Biochemist: The target is a plasmid pRiA4b Orf3-like domain-containing protein from Bacillales.

Target sequence: MDRRERTGPVIYEFRITLRELEPSIYRDFRVSDRITLKKLHKIIQIVMGWEGYHLYEFKFGHFRYSIPDDEYFIPGIYLQDASKVKLSSLNLEPKDVLIYNYDFGDDWSHLLEVQHSYYSQGGKVIPECLKGEKACPPEDVGSVHGYQHFLDVISDPSNEEYEHLLAWSGGNFNPHFFDLDEVNRKLGKLR

Starting binder: MRFSLRDKDLIKKARRVKRKHKPTRDRAGFFRFLRGRNPKFFENLEELFEKHPEFREIIDELFR

Computed backbone of the complex, before any changes:
Amino acid sequence: MDRRERTGPVIYEFRITLRELEPSIYRDFRVSDRITLKKLHKIIQIVMGWEGYHLYEFKFGHFRYSIPDDEYFIPGIYLQDASKVKLSSLNLEPKDVLIYNYDFGDDWSHLLEVQHSYYSQGGKVIPECLKGEKACPPEDVGSVHGYQHFLDVISDPSNEEYEHLLAWSGGNFNPHFFDLDEVNRKLGKLR
Amino acid sequence: MRFSLRDKDLIKKARRVKRKHKPTRDRAGFFRFLRGRNPKFFENLEELFEKHPEFREIIDELFR
């Protein structure tokens, strides 16, 4: 391997998929392997369209990556500080899968799968969303069950909860809409 | 007495859900709302109360 081929970061392309929903909600995005897992969490929040109000956890093998918690103990499981772990240190390869969990009240669980990896061709590497389908469920909607109820209500203007839930969601929620350009605008401002 | 971040975060979520969904009911109405709309969160709170009964009083403060 030529040393010049090793001077740039490795770029990972991920597919993240919300589990338990049909049809699937997913995003394809790319990141530098030089980011921390805390920054990966922030990127995922942006690509999903969430506000980052809740705790998160990455699971890979016997490791868990999150915020330090002295009261967290499970035998054989090693909790690491996500702010101090570089993505590069996981030595991920295509087809490796991590679990990303967000909001331990709603228990949103995601599969985070490496689709492709390659060395950067130079220049500054910023996160980019490549593709996605469907809107993400609104923050605090109540997990899978709450989201199904929400969708039933907002699809029926005669429902007695219609005006309340529509307003709660911002007035114009469309479950089939994903705005790639807006996501990438937000990713470009992440620091 | 020390509590995990996850236990504390469940209480924070309860406060947020009560504020954002604007429940008009007392404590019992709030839990009926959760059981109907977010059974996972309801179950997580019940498990928390079994593990740490003192959190029931903290939740009661939402309804004063």
């Amino acid at each position: 391997m030529d040393r010049r081929e090793r001077t740039g970061p490795v770029i990972y392309e991920f597919r993240i998929t919300l589990r338990e929903l049909e049809p699937s909600i997913y995003r394809d995005f790319r990141v530098s392997d030089r980011i921390t897992l805390k920054k990966l969490h922030k990127i995922i929040q942006i690509v999903m369209g969430w506000e980052g109000y809740h705790l998160y956890e990455f699971k890979f093998g016997h490791f868990r990556y999150s915020i330090p918690d002295d009261e967290y103990f499970i035998p054989g499981i090693y909790l690491q500080d996500a702010s101090k772990v570089k993505l590069s240190s996981l030595n991920l390869e295509p087809k490796d899968v991590l679990i990303y969990n967000y909001d331990f009240g709603d228990d949103w669980s995601h599969l985070l799968e490496v689709q492709h990896s390659y060395y950067s061709q130079g220049g500054k590497v910023i996160p980019e969303c490549l593709k996605g389908e469907k809107a993400c469920p609104p923050e605090d909607v109540g997990s899978v069950h709450g989201y199904q109820h929400f969708l039933d209500v907002i699809s029926d203007p005669s429902n007695e909860e219609y005006e309340h839930l529509l307003a709660w969601s911002g007035g114009n929620f469309n479950p089939h809409f994903f705005d790639l350009d807006e996501v990438n605008r937000k990713l470009g401002k992440l620091r | 007495m020390r509590f995990s971040l996850r236990d504390k975060d469940l209480i924070k979520k309860a406060r947020r859900v009560k504020r954002k969904h604007k429940p008009t009911r007392d404590r019992a109405g709030f839990f009926r709302f959760l059981r109907g709309r977010n059974p996972k969160f309801f179950e997580n709170l019940e498990e928390l109360f079994e593990k740490h009964p003192e959190f029931r009083e903290i939740i009661d403060e939402l309804f004063r």

The structures and outcomes here are all computed predictions, untested by experiment.

What does Leu5Lys + Asp9Val do to the binder?

Structural biologist: It ranks far worse than the start. Originally, Leu5 in the first helix rests against target Ile67 and Asp69, with a backbone hydrogen bond to the latter, while Asp9 meets target Leu55. The variant cannot be placed reliably. Lysine may suit that partly greasy patch poorly, but neither mutation is isolated.

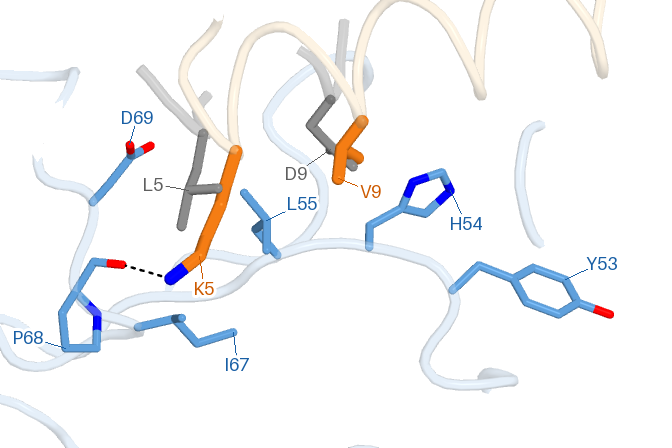
Leu5Lys + Asp9Val, with old side chains gray, new ones orange, and target residues, including Leu55, Ile67 and Asp69, blue. In every panel, a dashed line is a polar contact in that particular model; the text follows the consensus of the predictions, so the two can differ.

Biochemist: What about Arg6Gln + Gly36Lys?

Structural biologist: That ranks worse. Arg6 forms a salt bridge with target Glu57 and touches Tyr72 and Phe104. Glutamine keeps Phe104, trades Tyr72 for Leu55, and offers Glu57 only a hydrogen bond. In the second helix, position 36 loses its backbone hydrogen bond to target His145. Either change could be responsible.

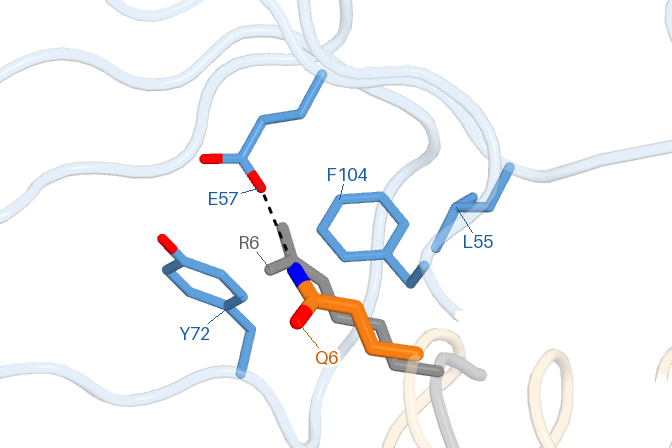
Arg6Gln beside target Leu55, Glu57, Tyr72 and Phe104.

Biochemist: And Arg6Tyr + Arg16Tyr?

Structural biologist: It is predicted to bind far worse, with no dependable docking. Arg16, also in the first helix, normally lies against target Tyr53 and pairs with Asp140. Neutral tyrosines cannot replace either arginine's salt bridge, which may explain the drop.

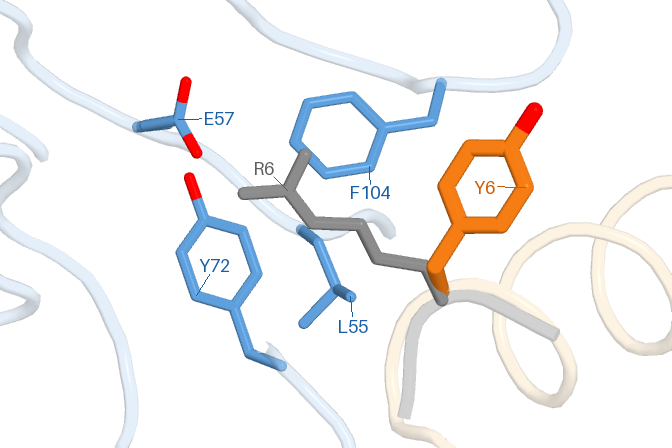
Arg6Tyr near target Glu57, Tyr72 and Phe104.

Biochemist: How does Arg2Tyr + Arg16Val fare?

Structural biologist: It ranks worse. Tyr2, in the opening loop, leans on target Glu71, which arginine only grazed. Val16 still touches target Asp140 but loses the salt bridge and Tyr53. Elsewhere, binder Lys20 takes up pairing with Asp140, but Arg6 loses its salt bridge and Asp9 approaches the like-charged target Asp103, so the overall charge match may be poorer.

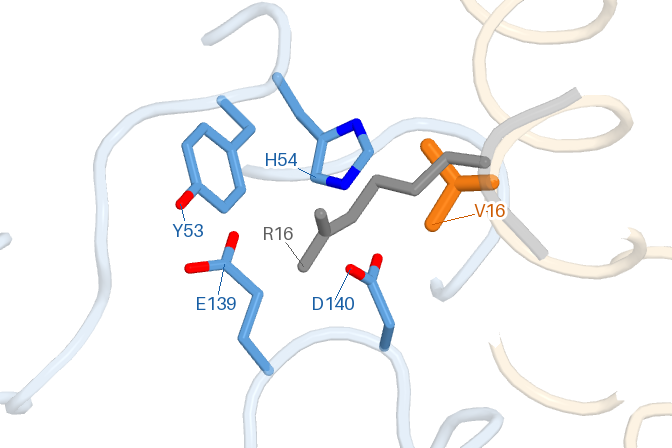
Arg16Val with target Tyr53 and Asp140.

Biochemist: What happens with Lys13Asn + Lys40His?

Structural biologist: The pair is predicted to be very harmful, leaving the binder's placement uncertain. Lys13, in the first helix, ordinarily bridges to target Asp103, Asp106 and Asp140, and Lys40, in the third, to target Glu20. Shorter, largely neutral replacements probably serve this acidic surface badly.

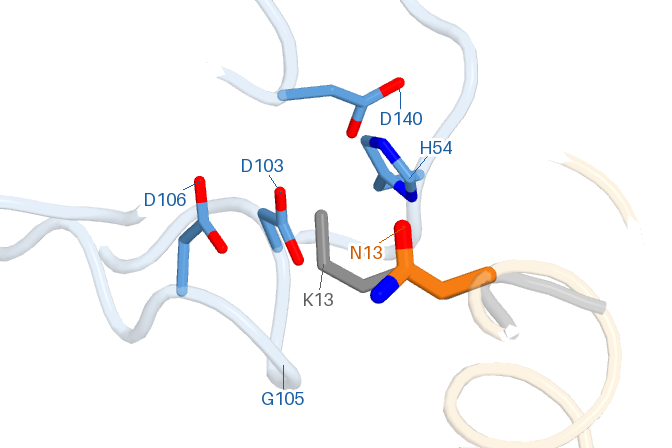
Lys13Asn overlaid on the earlier design's pose, among target Asp103, Asp106 and Asp140.

Biochemist: And Ser4Lys + Lys20His?

Structural biologist: It ranks worse, so the start remains the best design so far. Loop residue Ser4 sits against target Glu71, and Lys20, in the first helix, just brushes target Trp168. The variant has no trustworthy pose, and those modest contacts don't explain why.

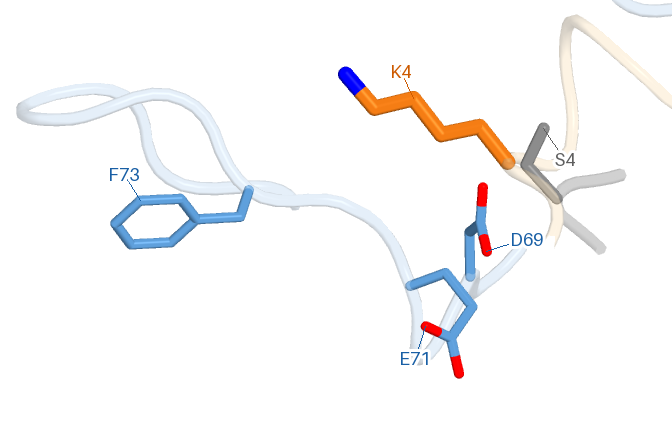
Ser4Lys near target Asp69, Glu71 and Phe73.

Biochemist: What does Asp9Phe + Leu62Phe do?

Structural biologist: It ranks better, and both mutations are carried forward. Phe9 keeps target Leu55 and adds His54, plausibly because an aromatic ring suits these neighbors better than a carboxylate. Position 62, in the fourth helix, makes no lasting target contact either way, though it could contribute indirectly. Binder Arg6 loses target Glu57 and Tyr72, so those contacts appear dispensable.

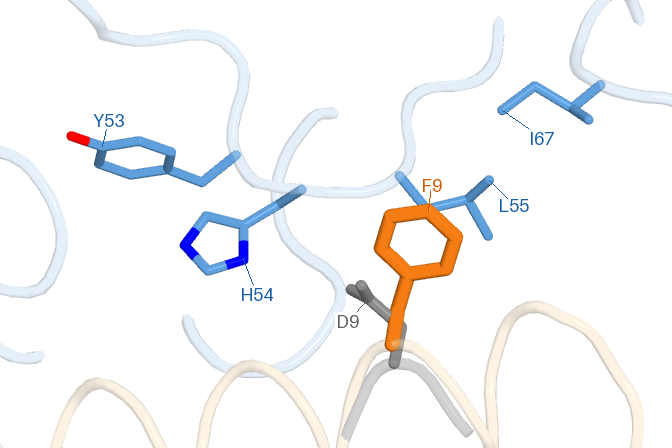
Asp9Phe beside target His54 and Leu55.

Biochemist: On that background, what about Lys40Asn alone?

Structural biologist: It is predicted to bind far worse, and no convincing pose emerges. Lys40 pairs with target Glu20 and lies against Asp106, Asp107 and Ser143. This single mutation suggests that a long, positive side chain matters among those acids.

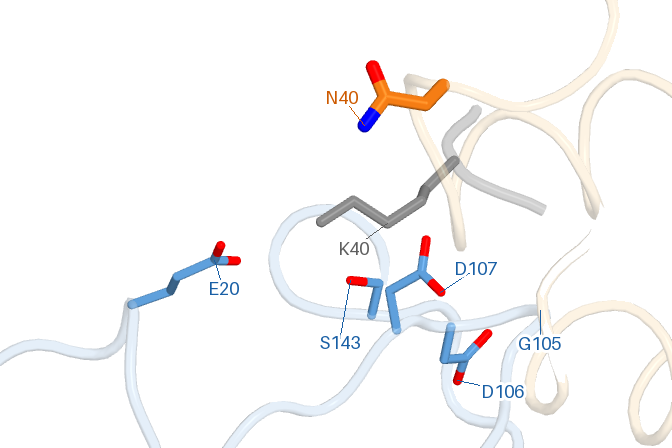
Lys40Asn overlaid on the earlier design's pose, near target Glu20, Asp106 and Asp107.

Biochemist: And Asn38His?

Structural biologist: That is predicted to be helpful and joins the best design so far. This loop residue gives up a hydrogen bond to target Asp106, keeps Gly142 and gains Val141, so the ring may fit the target loop more snugly. Binder Lys40 also loses its bridge to target Glu20, suggesting that its value doesn't depend on that partner.

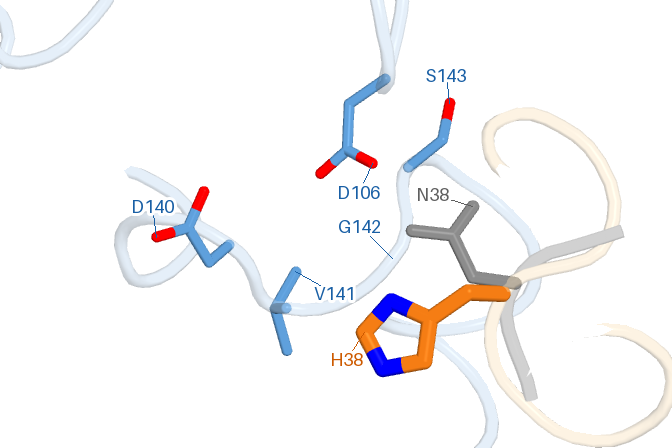
Asn38His with target Asp106, Val141 and Gly142.

Biochemist: How about Phe3Leu + Val17Ala?

Structural biologist: It ranks far worse and cannot be docked with confidence. Phe3, in the opening loop, hardly reaches target Glu71, while Val17, in the first helix, rests on target Asp140. Smaller side chains might loosen the interface or the binder's fold, but the contacts don't settle it.

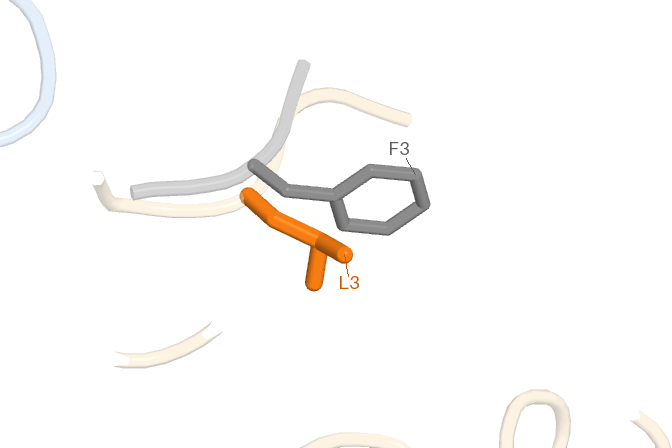
Phe3Leu, with no target residue close enough to be drawn.

Biochemist: What does Leu5Phe give?

Structural biologist: It is predicted to be very harmful. Leu5 now nestles against target Leu55, Ile67 and Asp69, its backbone bonded to Asp69. Phenylalanine retains only Ile67, and binder Arg2 loses a salt bridge to target Glu71. The site seems to need leucine's shape as well as its hydrophobicity.

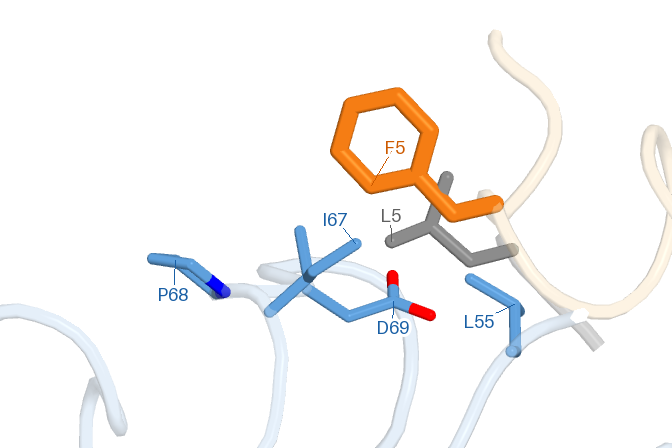
Leu5Phe beside target Leu55, Ile67 and Asp69.

Biochemist: And Arg2Lys + Gly36Lys?

Structural biologist: This ranks better, and both are kept. Lys2 only skims target Glu71, giving up arginine's salt bridge, and Lys36 grazes target His145, where glycine by now has no steady contact. These contacts don't explain the gain. Gly36Lys also appears in the earlier round with Arg6Gln, which ranks worse, so its own effect is unclear.

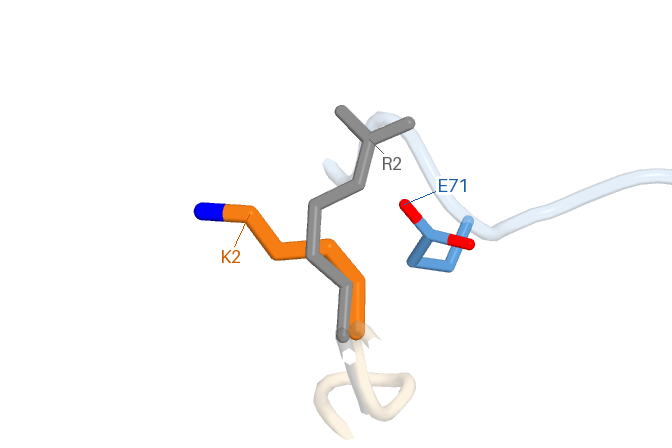
Arg2Lys near target Glu71.

Biochemist: What about Arg6Phe + Arg37Asn?

Structural biologist: It is predicted to bind far worse, with no reliable placement. Arg6 touches target Phe104, while Arg37, in the second helix, hydrogen-bonds to target His149 and pairs with Glu161. Asparagine lacks that reach and charge, a plausible cause, although Phe6 may share the blame.

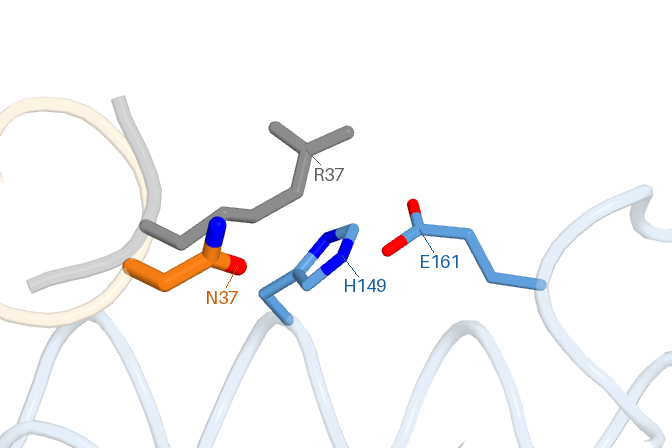
Arg37Asn overlaid on the earlier design's pose, with target His149 and Glu161.

Biochemist: How does Lys20Tyr + His21Trp do?

Structural biologist: It ranks worse. Tyr20 gains a hydrogen bond to target Asp140 and firmer contact with Trp168. However, loop residue His21 had bonded to the Asp140 backbone and leaned on Trp168, and tryptophan holds neither. That loss may outweigh the gain.

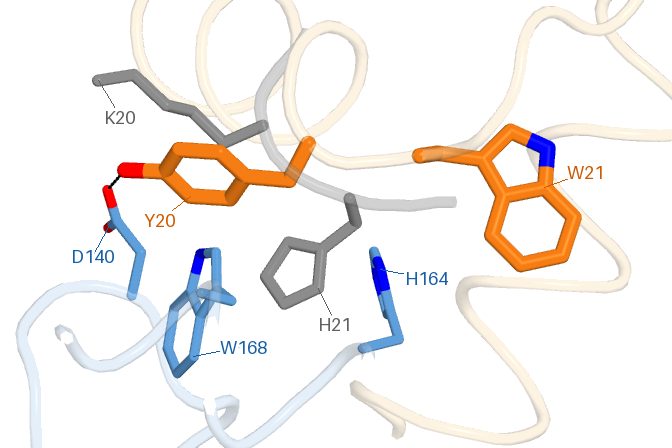
Lys20Tyr + His21Trp near target Asp140, His164 and Trp168.

Biochemist: And Lys13Val + Arg16Trp?

Structural biologist: They rank far worse, without a credible pose. The original residues supply salt bridges to target Asp103, Asp106 and Asp140, and lie against Tyr53 and His54. Hydrophobic replacements would probably leave that acidic cluster short of countercharge.

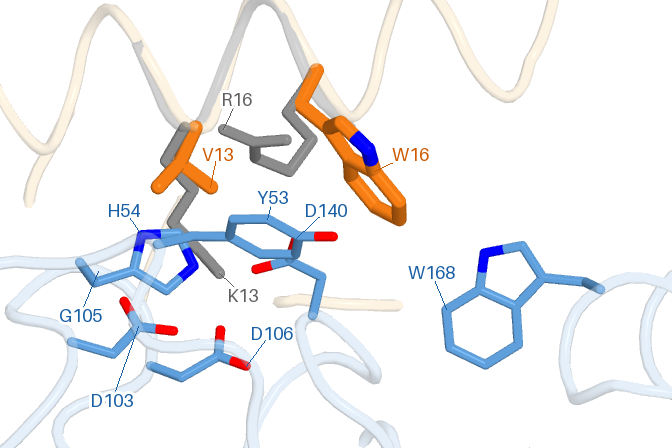
Lys13Val + Arg16Trp overlaid on the earlier design's pose, with target Tyr53, Asp103, Asp106 and Asp140.

Biochemist: What happens with Arg16His + Pro39Phe?

Structural biologist: It is predicted to be very harmful. His16 keeps target Tyr53 but swaps the Asp140 salt bridge for a hydrogen bond. Phe39 loses proline's contact with target His145 and might unsettle the start of the third helix. Despite some new contacts elsewhere, binder Arg37 loses its hydrogen bond to target His149, and binder Lys40 its salt bridge to target Asp107.

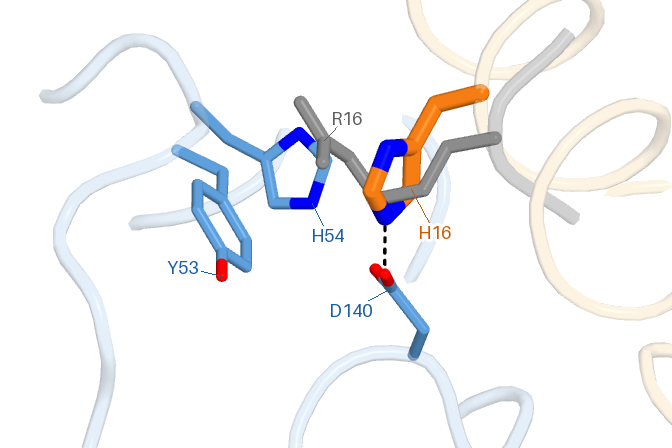
Arg16His beside target Tyr53, His54 and Asp140.

Biochemist: Which design is best overall?

Structural biologist: The one carrying Arg2Lys + Asp9Phe + Gly36Lys + Asn38His + Leu62Phe. It ranks far better than the start, and its interface is predicted with confidence.

Its sequence: MKFSLRDKFLIKKARRVKRKHKPTRDRAGFFRFLRKRHPKFFENLEELFEKHPEFREIIDEFFR

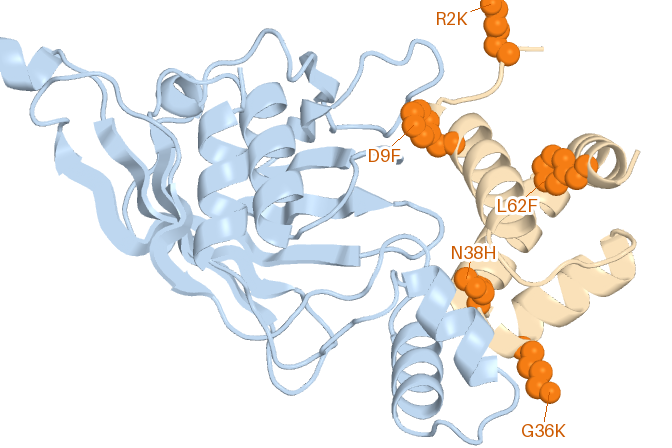
The final complex, with the target pale blue, the binder pale orange, and side chains that differ from the start as orange spheres.

Biochemist: So what does this target want from a binder?

Structural biologist: The predictions favor long, positive side chains facing its acids: binder Lys13 at target Asp103, Asp106 and Asp140, Arg16 at Asp140, Arg37 at Glu161, and Lys40 at Asp107. Of these, only Lys40 is changed alone.

They also favor well-fitted packing: binder Leu5 at target Leu55 and Ile67, His38 at Val141 and Gly142, and probably Phe9 at His54 and Leu55. Binder His21 and Pro39 look worth keeping, and Phe41 and Asn44, never varied, hydrogen-bond to the backbone of target Gly105.

They argue against neutralizing those four charges or putting bulkier aromatics at position 5 and, less certainly, at 21 and 39.